A lysine on a helix of an ABM domain-containing protein anchors the site considered here, offering a nanobody both a hydrocarbon stem to lean on and a charged tip for hydrogen bonds.

The target sequence is MARFMAIHNVPGITEEQFKEKLQGVAKWRPDRRTTILKVYADIDNGKIVSECEAAEQQHFEDWIKMVGWEAESIHSIDLVCQVGNFWNF

The starting nanobody is QLQLQESGPGLVKPSETLSLTCTVSGGGSSLAFFFWGWIRQPPGKGLEWIGHINHIGNTNYNPSLENRVTISVDTSKNQFSLKLSSVTAADTAVYYCARSAGAIFSEDHIDYRGQGTLVTVSS

Backbone model:
């Protein structure tokens, strides 16, 4: 399994439309080839970032097409780093 | 609240074209980001998916009907339409317009639907 991210440009979307879209997509779970891990949204600028796990990029592209959530770009994620911990001294 | 309303003639002669319009109104009525579709229920039968369209005009049709179906969208009016050509008595049904978050128009996936309009194909 690999990780991918997509950047979506959705100018004019409202917070309500975004929530309704995600709620509807959650009911639609027929595609087991792609698992959505996180979604980040800047509603005012109409920018959405989605992160998934899939065996290959084509599976994520197919999922995006089926949901109608068009991407301006799709990227493979080679490395993930978690930065920052609290340390007690 | 989002509302969908079908409009068009309730009686169509055999061999003619059935033409319906769905008007989308209410809060969040923009056609973007969702799929918009037509389904029908013939008398005494289950729901049949006819086809759907997105806001940029990309369509998908039921293969059994695709030779006779045209779905179009007018985003400036928040409307989408159905034309079904060469109708017969078998096309008599209640027709519904609907919205879905995905490219699936089963009952479980439709989040908004019109009240439906009966179209009768009769001489």
């Amino acid at each position: 399994m690999a990780r991918f991210m997509a950047i979506h440009n959705v100018p004019g979307i409202t917070e309500e439309q975004f929530k309704e879209k995600l709620q509807g997509v959650a009911k639609w779970r027929p595609d087991r080839r792609t698992t959505i891990l996180k979604v980040y949204a800047d509603i005012d600028n109409g920018k959405i970032v989605s992160e998934c796990e899939a065996a290959e990029q084509q599976h994520f592209e197919d999922w995006i097409k089926m949901v109608g959530w068009e991407a301006e770009s799709i990227h493979s994620i080679d490395l993930v780093c978690q930065v920052g911990n609290f340390w007690n001294f | 609240q989002l509302q969908l309303q079908e409009s068009g003639p309730g009686l169509v002669k055999p061999s003619e074209t059935l033409s319906l319009t769905c008007t989308v109104s209410g809060g969040g009525s923009s056609l973007a980001f969702f799929f918009w579709g037509w389904i029908r229920q013939p008398p005494g039968k289950g729901l049949e998916w006819i086809g759907h369209i997105n806001h940029i005009g990309n369509t998908n049709y039921n293969p059994s009907l695709e030779n006779r179906v045209t779905i179009s969208v007018d985003t400036s009016k928040n409307q989408f339409s159905l034309k079904l050509s060469s109708v017969t008595a078998a096309d008599t049904a209640v027709y519904y317009c609907a919205r879905s978050a995905g490219a699936i128009f089963s009952e479980d996936h439709i989040d908004y639907r019109g009240q439906g309009t009966l179209v009768t194909v009769s001489s």

Structures and outcomes alike come from computer prediction, with nothing measured at the bench. Numbering runs sequentially along each chain and follows no antibody scheme.

The lysine, target K21, hydrogen-bonds to the binder's backbone at F33 in CDR1 and A101 in CDR3. Nearby, binder R99 forms a salt bridge with target E20. Each round modifies the baseline, the best design so far.

The first round pairs A101P with H109F in CDR3, and predicted binding is essentially unchanged. Proline keeps the backbone bond to target K21 and the contact with G24, though it no longer packs against the lysine. Phenylalanine rests on target W28 as histidine does. Neither substitution is kept.

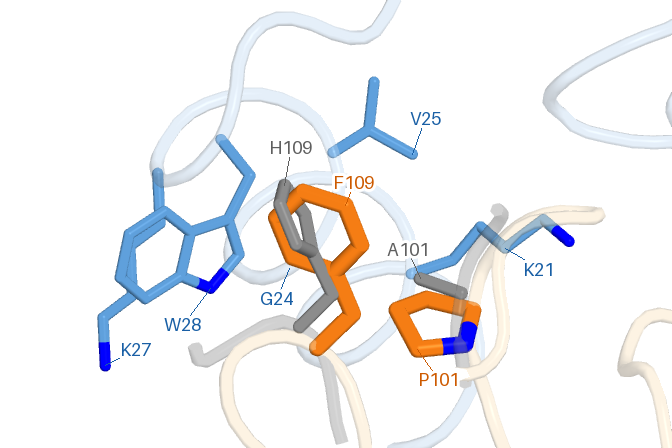
A101P and H109F near target K21, G24 and W28, with old side chains gray, new ones orange and target residues blue. These views use one predicted model apiece and draw its polar contacts as dashes; the text follows the consensus of the predictions, so the two can differ.

With G28S in CDR1 and G102L in CDR3, the nanobody is predicted to bind more tightly. Both glycines only graze the target, whereas serine settles against target Q17 and leucine reaches V25, W28, P30 and V67. Covering this nonpolar patch plausibly outweighs the contacts lost by binder A101 and I104, although the credit cannot be divided. Both substitutions enter the baseline.

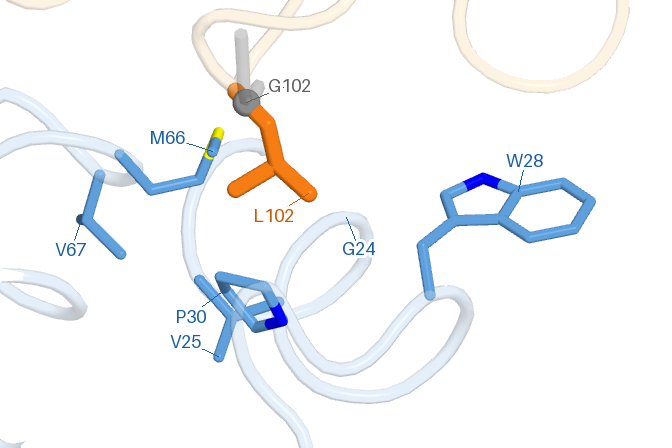
G102L among target V25, W28, P30 and V67.

Combining L102G with H109F makes predicted binding weaker. Glycine gives up the nonpolar patch, while position 109 still touches target W28. Since H109F is tolerated in the first pairing, the missing leucine is the likelier cause. The baseline stands.

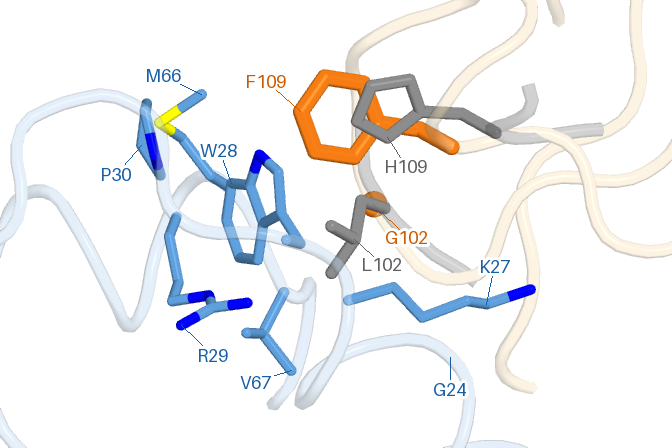
L102G and H109F beside target W28, P30, M66 and V67.

Next comes F33G in CDR1, and predicted binding is stronger. The ring's contacts with target V10, G12, I13 and Q17 disappear, but the backbone now hydrogen-bonds to W69 as well as K21. Binder S28 gains a hydrogen bond to target T14, and binder A32 and L102 meet target G12 and M66, respectively. A small, flexible residue may let the loop seat more closely. G33 is carried forward.

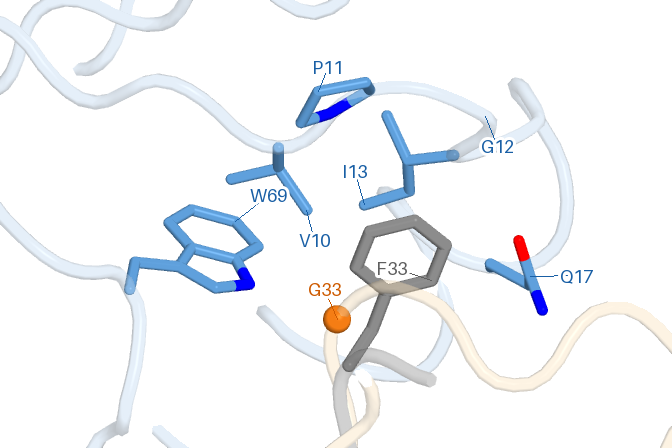
F33G beside target V10, G12, I13 and W69.

The CDR1 variant F34Y is predicted to bind much more weakly. Phenylalanine lies across target Q17, E20 and K21, polar residues whose carbon stems can support a ring. Tyrosine adds hydrogen bonds to the backbone of Q17 and K21 but loses E20, suggesting that accommodating the hydroxyl displaces the ring. F34 stays.

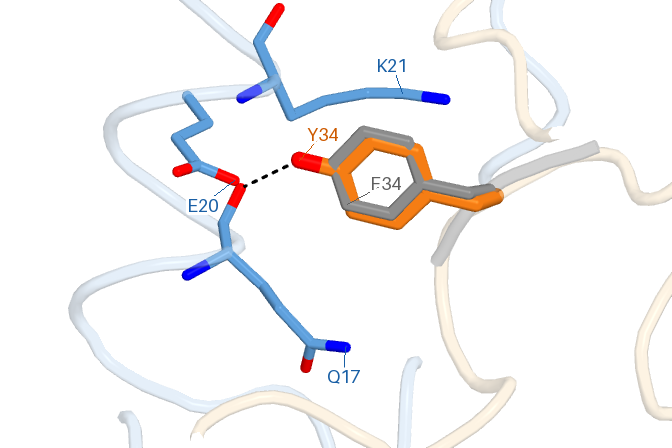
F34Y against target Q17, E20 and K21.

At the same position, F34L gives weaker predicted binding. Leucine keeps contact with target Q17 and K21 but not E20, and a new hydrogen bond from binder H55 to the backbone of target P11 does not compensate. Hydrophobicity alone seems insufficient without the ring's flat face.

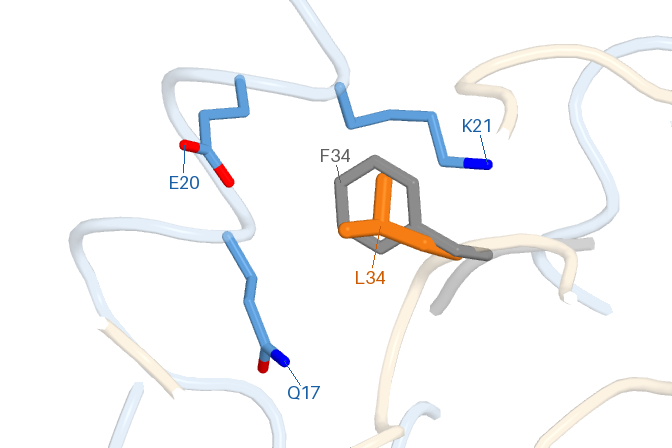
F34L against target Q17, E20 and K21.

With G33Y, the design is predicted to bind more weakly. Tyrosine contacts target V10, P11 and I13 and hydrogen-bonds to the backbone of the first two. However, the bond to target W69 disappears, binder S28 loses target E16 and Q17, and binder A32 leaves target G12. Bulk here apparently costs the surrounding loop its fit, and glycine remains.

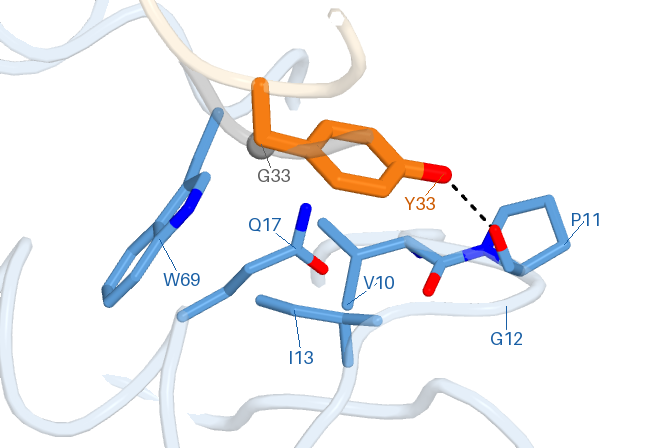
G33Y near target V10, P11, I13 and W69.

A round joining A32N in CDR1 to R99L in CDR3 leaves predicted binding far weaker. In the baseline, A32 touches target G12 and I13, and R99 pairs with target E20. The variant cannot be placed reliably on the target. Leucine cannot form the salt bridge, a plausible cost, but the asparagine may also contribute.

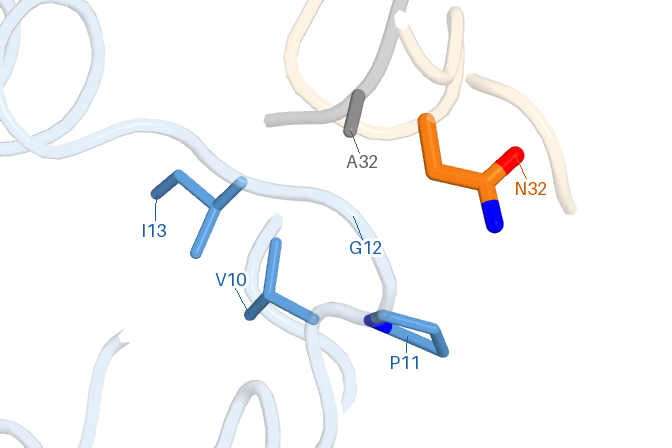
A32N near target G12 and I13.

Predicted binding for I104W, in CDR3, is weaker. Isoleucine touches target M66, and tryptophan extends to W28 and P30 as well, while binder L102 loses M66. The larger ring may compete for a surface that the leucine already covers. I104 is retained.

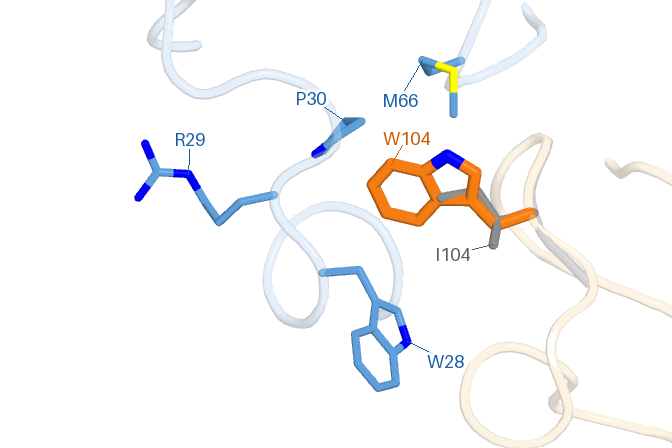
I104W beside target W28, P30 and M66.

Together, G33L and F35Y in CDR1 yield a nanobody predicted to bind far more weakly. The baseline has G33 bonded to target K21 and W69, and F35 lying on target M66, V67 and G68. No dependable arrangement emerges for the variant. Crowding at position 33 would fit the earlier rounds, but the two effects cannot be separated.

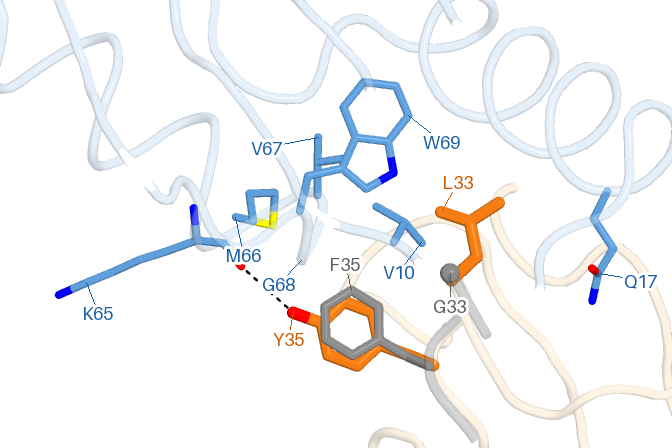
G33L and F35Y near target V10, V67, G68 and W69.

When F34P is combined with I56V in CDR2, predicted binding is much weaker. The modelled placement is too uncertain to reveal new contacts. Proline removes the ring that spans target Q17, E20 and K21 and also constrains the backbone, whereas I56 only brushes target E70. Suspicion therefore falls on F34P, without proof.

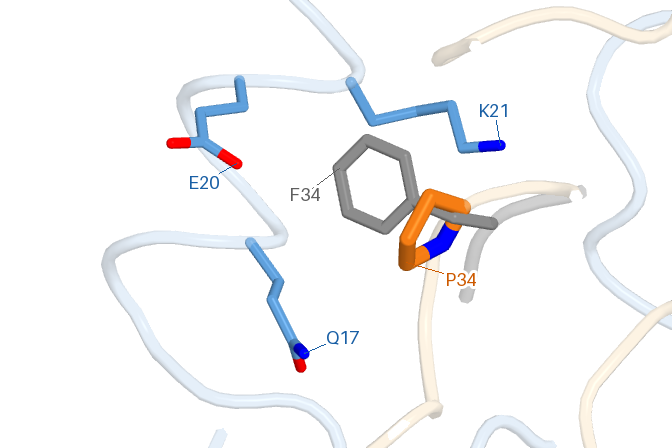
F34P near target Q17, E20 and K21.

The A32I variant is predicted to bind more tightly. Like alanine, isoleucine meets target G12 and I13, and binder S30 gains a hydrogen bond to target Q17. The branched nonpolar side chain may cover the same stretch of target loop more fully. This design becomes the baseline.

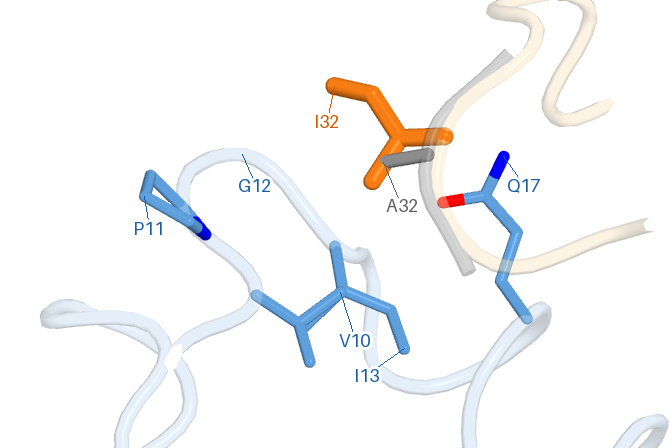
A32I beside target G12, I13 and Q17.

In CDR3, A101L makes predicted binding far weaker. The backbone bond to target K21 survives, but packing against that lysine is lost. Binder S28, F34 and L102 also lose packing against target T14, E20 and W28, respectively. Such widespread losses suggest that leucine wedges the surfaces apart where alanine, and apparently the compact proline, can fit.

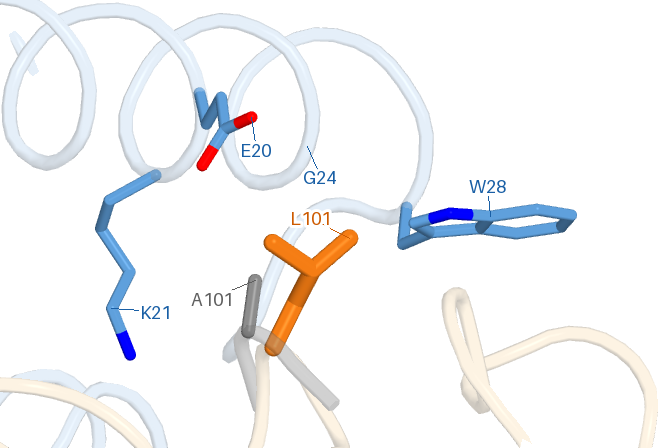
A101L near target E20, K21, G24 and W28.

For F34W, predicted binding is weaker. Tryptophan rests on target E20 and K21 but leaves Q17. Binder I32 and A101 gain contacts, yet S28 loses interactions with target T14, E16 and Q17. The wider ring seems to shift CDR1, and the substitution is dropped.

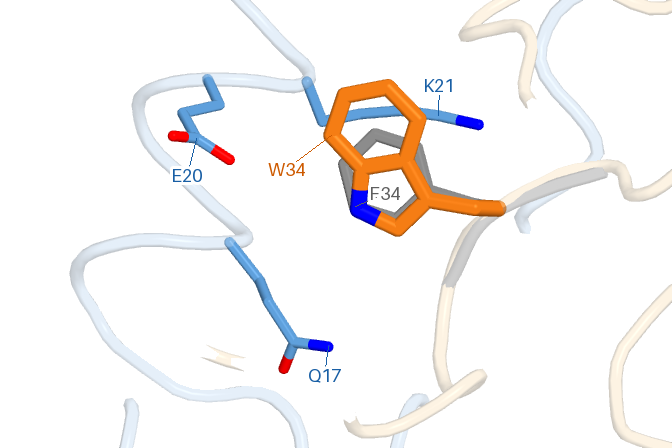
F34W against target Q17, E20 and K21.

Carrying I32S and F35Y, the nanobody is predicted to bind much more weakly. Both positions keep their packing partners and add hydrogen bonds to the target backbone, serine at P11 and tyrosine at K65 and G68, while binder S30 loses a bond to target Q17. The contacts alone do not explain so large a decline. Stripping water from the hydroxyls may cost more than their bonds repay, but neither substitution is tested alone.

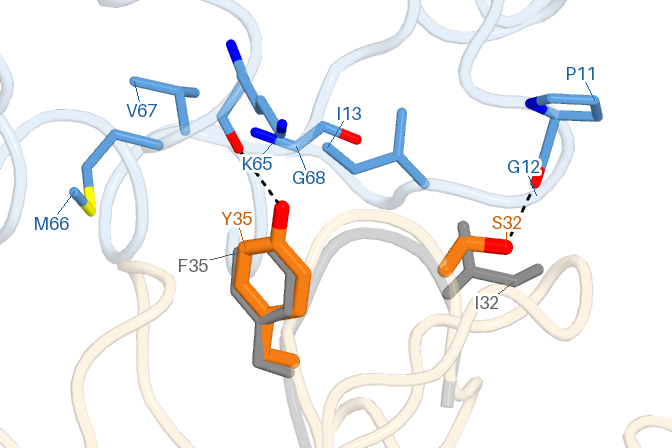
I32S and F35Y near target P11, I13, K65 and G68.

With F34R, predicted binding is far weaker, and no trustworthy complex is obtained. A flexible, charged side chain replaces the ring lying across target Q17, E20 and K21. Arginine could in principle pair with E20, but it would also bring positive charge close to K21 and probably packs less well.

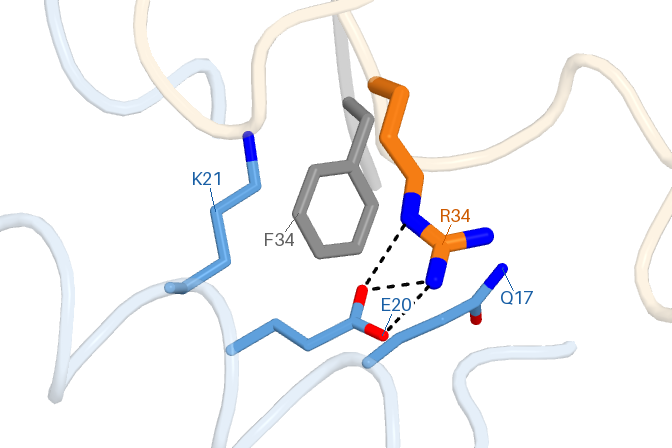
F34R near target Q17, E20 and K21.

The best design overall carries G28S, A32I, F33G and G102L. It is predicted to bind much more tightly than the starting nanobody, with moderate confidence in the modelled interface.

Its sequence is QLQLQESGPGLVKPSETLSLTCTVSGGSSSLIGFFWGWIRQPPGKGLEWIGHINHIGNTNYNPSLENRVTISVDTSKNQFSLKLSSVTAADTAVYYCARSALAIFSEDHIDYRGQGTLVTVSS

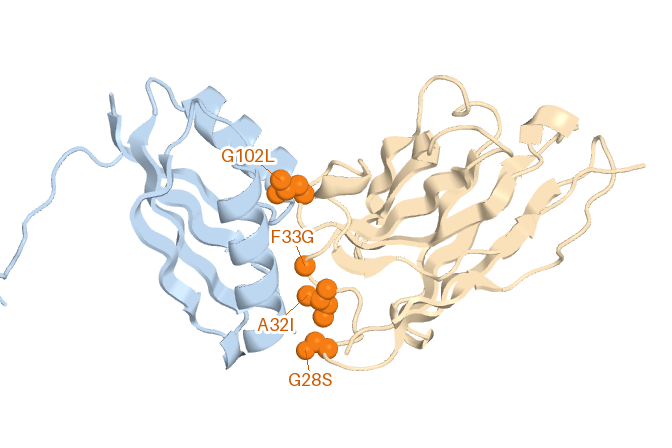
The final complex, with the target pale blue, the binder pale orange and side chains that differ from the start as orange spheres.

The predictions favor a binder whose backbone can approach target K21 closely, with glycine at binder position 33 and a compact residue at 101. Beside them, phenylalanine at 34 spans target Q17, E20 and K21 and outperforms every replacement tried. Nonpolar side chains suit the flanks: binder I32 on target G12 and I13, binder F35 on target V67 and G68, and binder L102 on target W28, P30, M66 and V67. The favored design also has S28 hydrogen-bonding to target T14 and E16 and R99 pairing with target E20, although the contributions of S28, F35, R99 and L102 are never isolated.

The predictions disfavor added bulk at binder positions 33, 101 and 104, and a hydroxyl or charge at 34. They also caution against pursuing extra hydrogen bonds where nonpolar side chains already fit, since several variants gain such bonds while predicted binding weakens.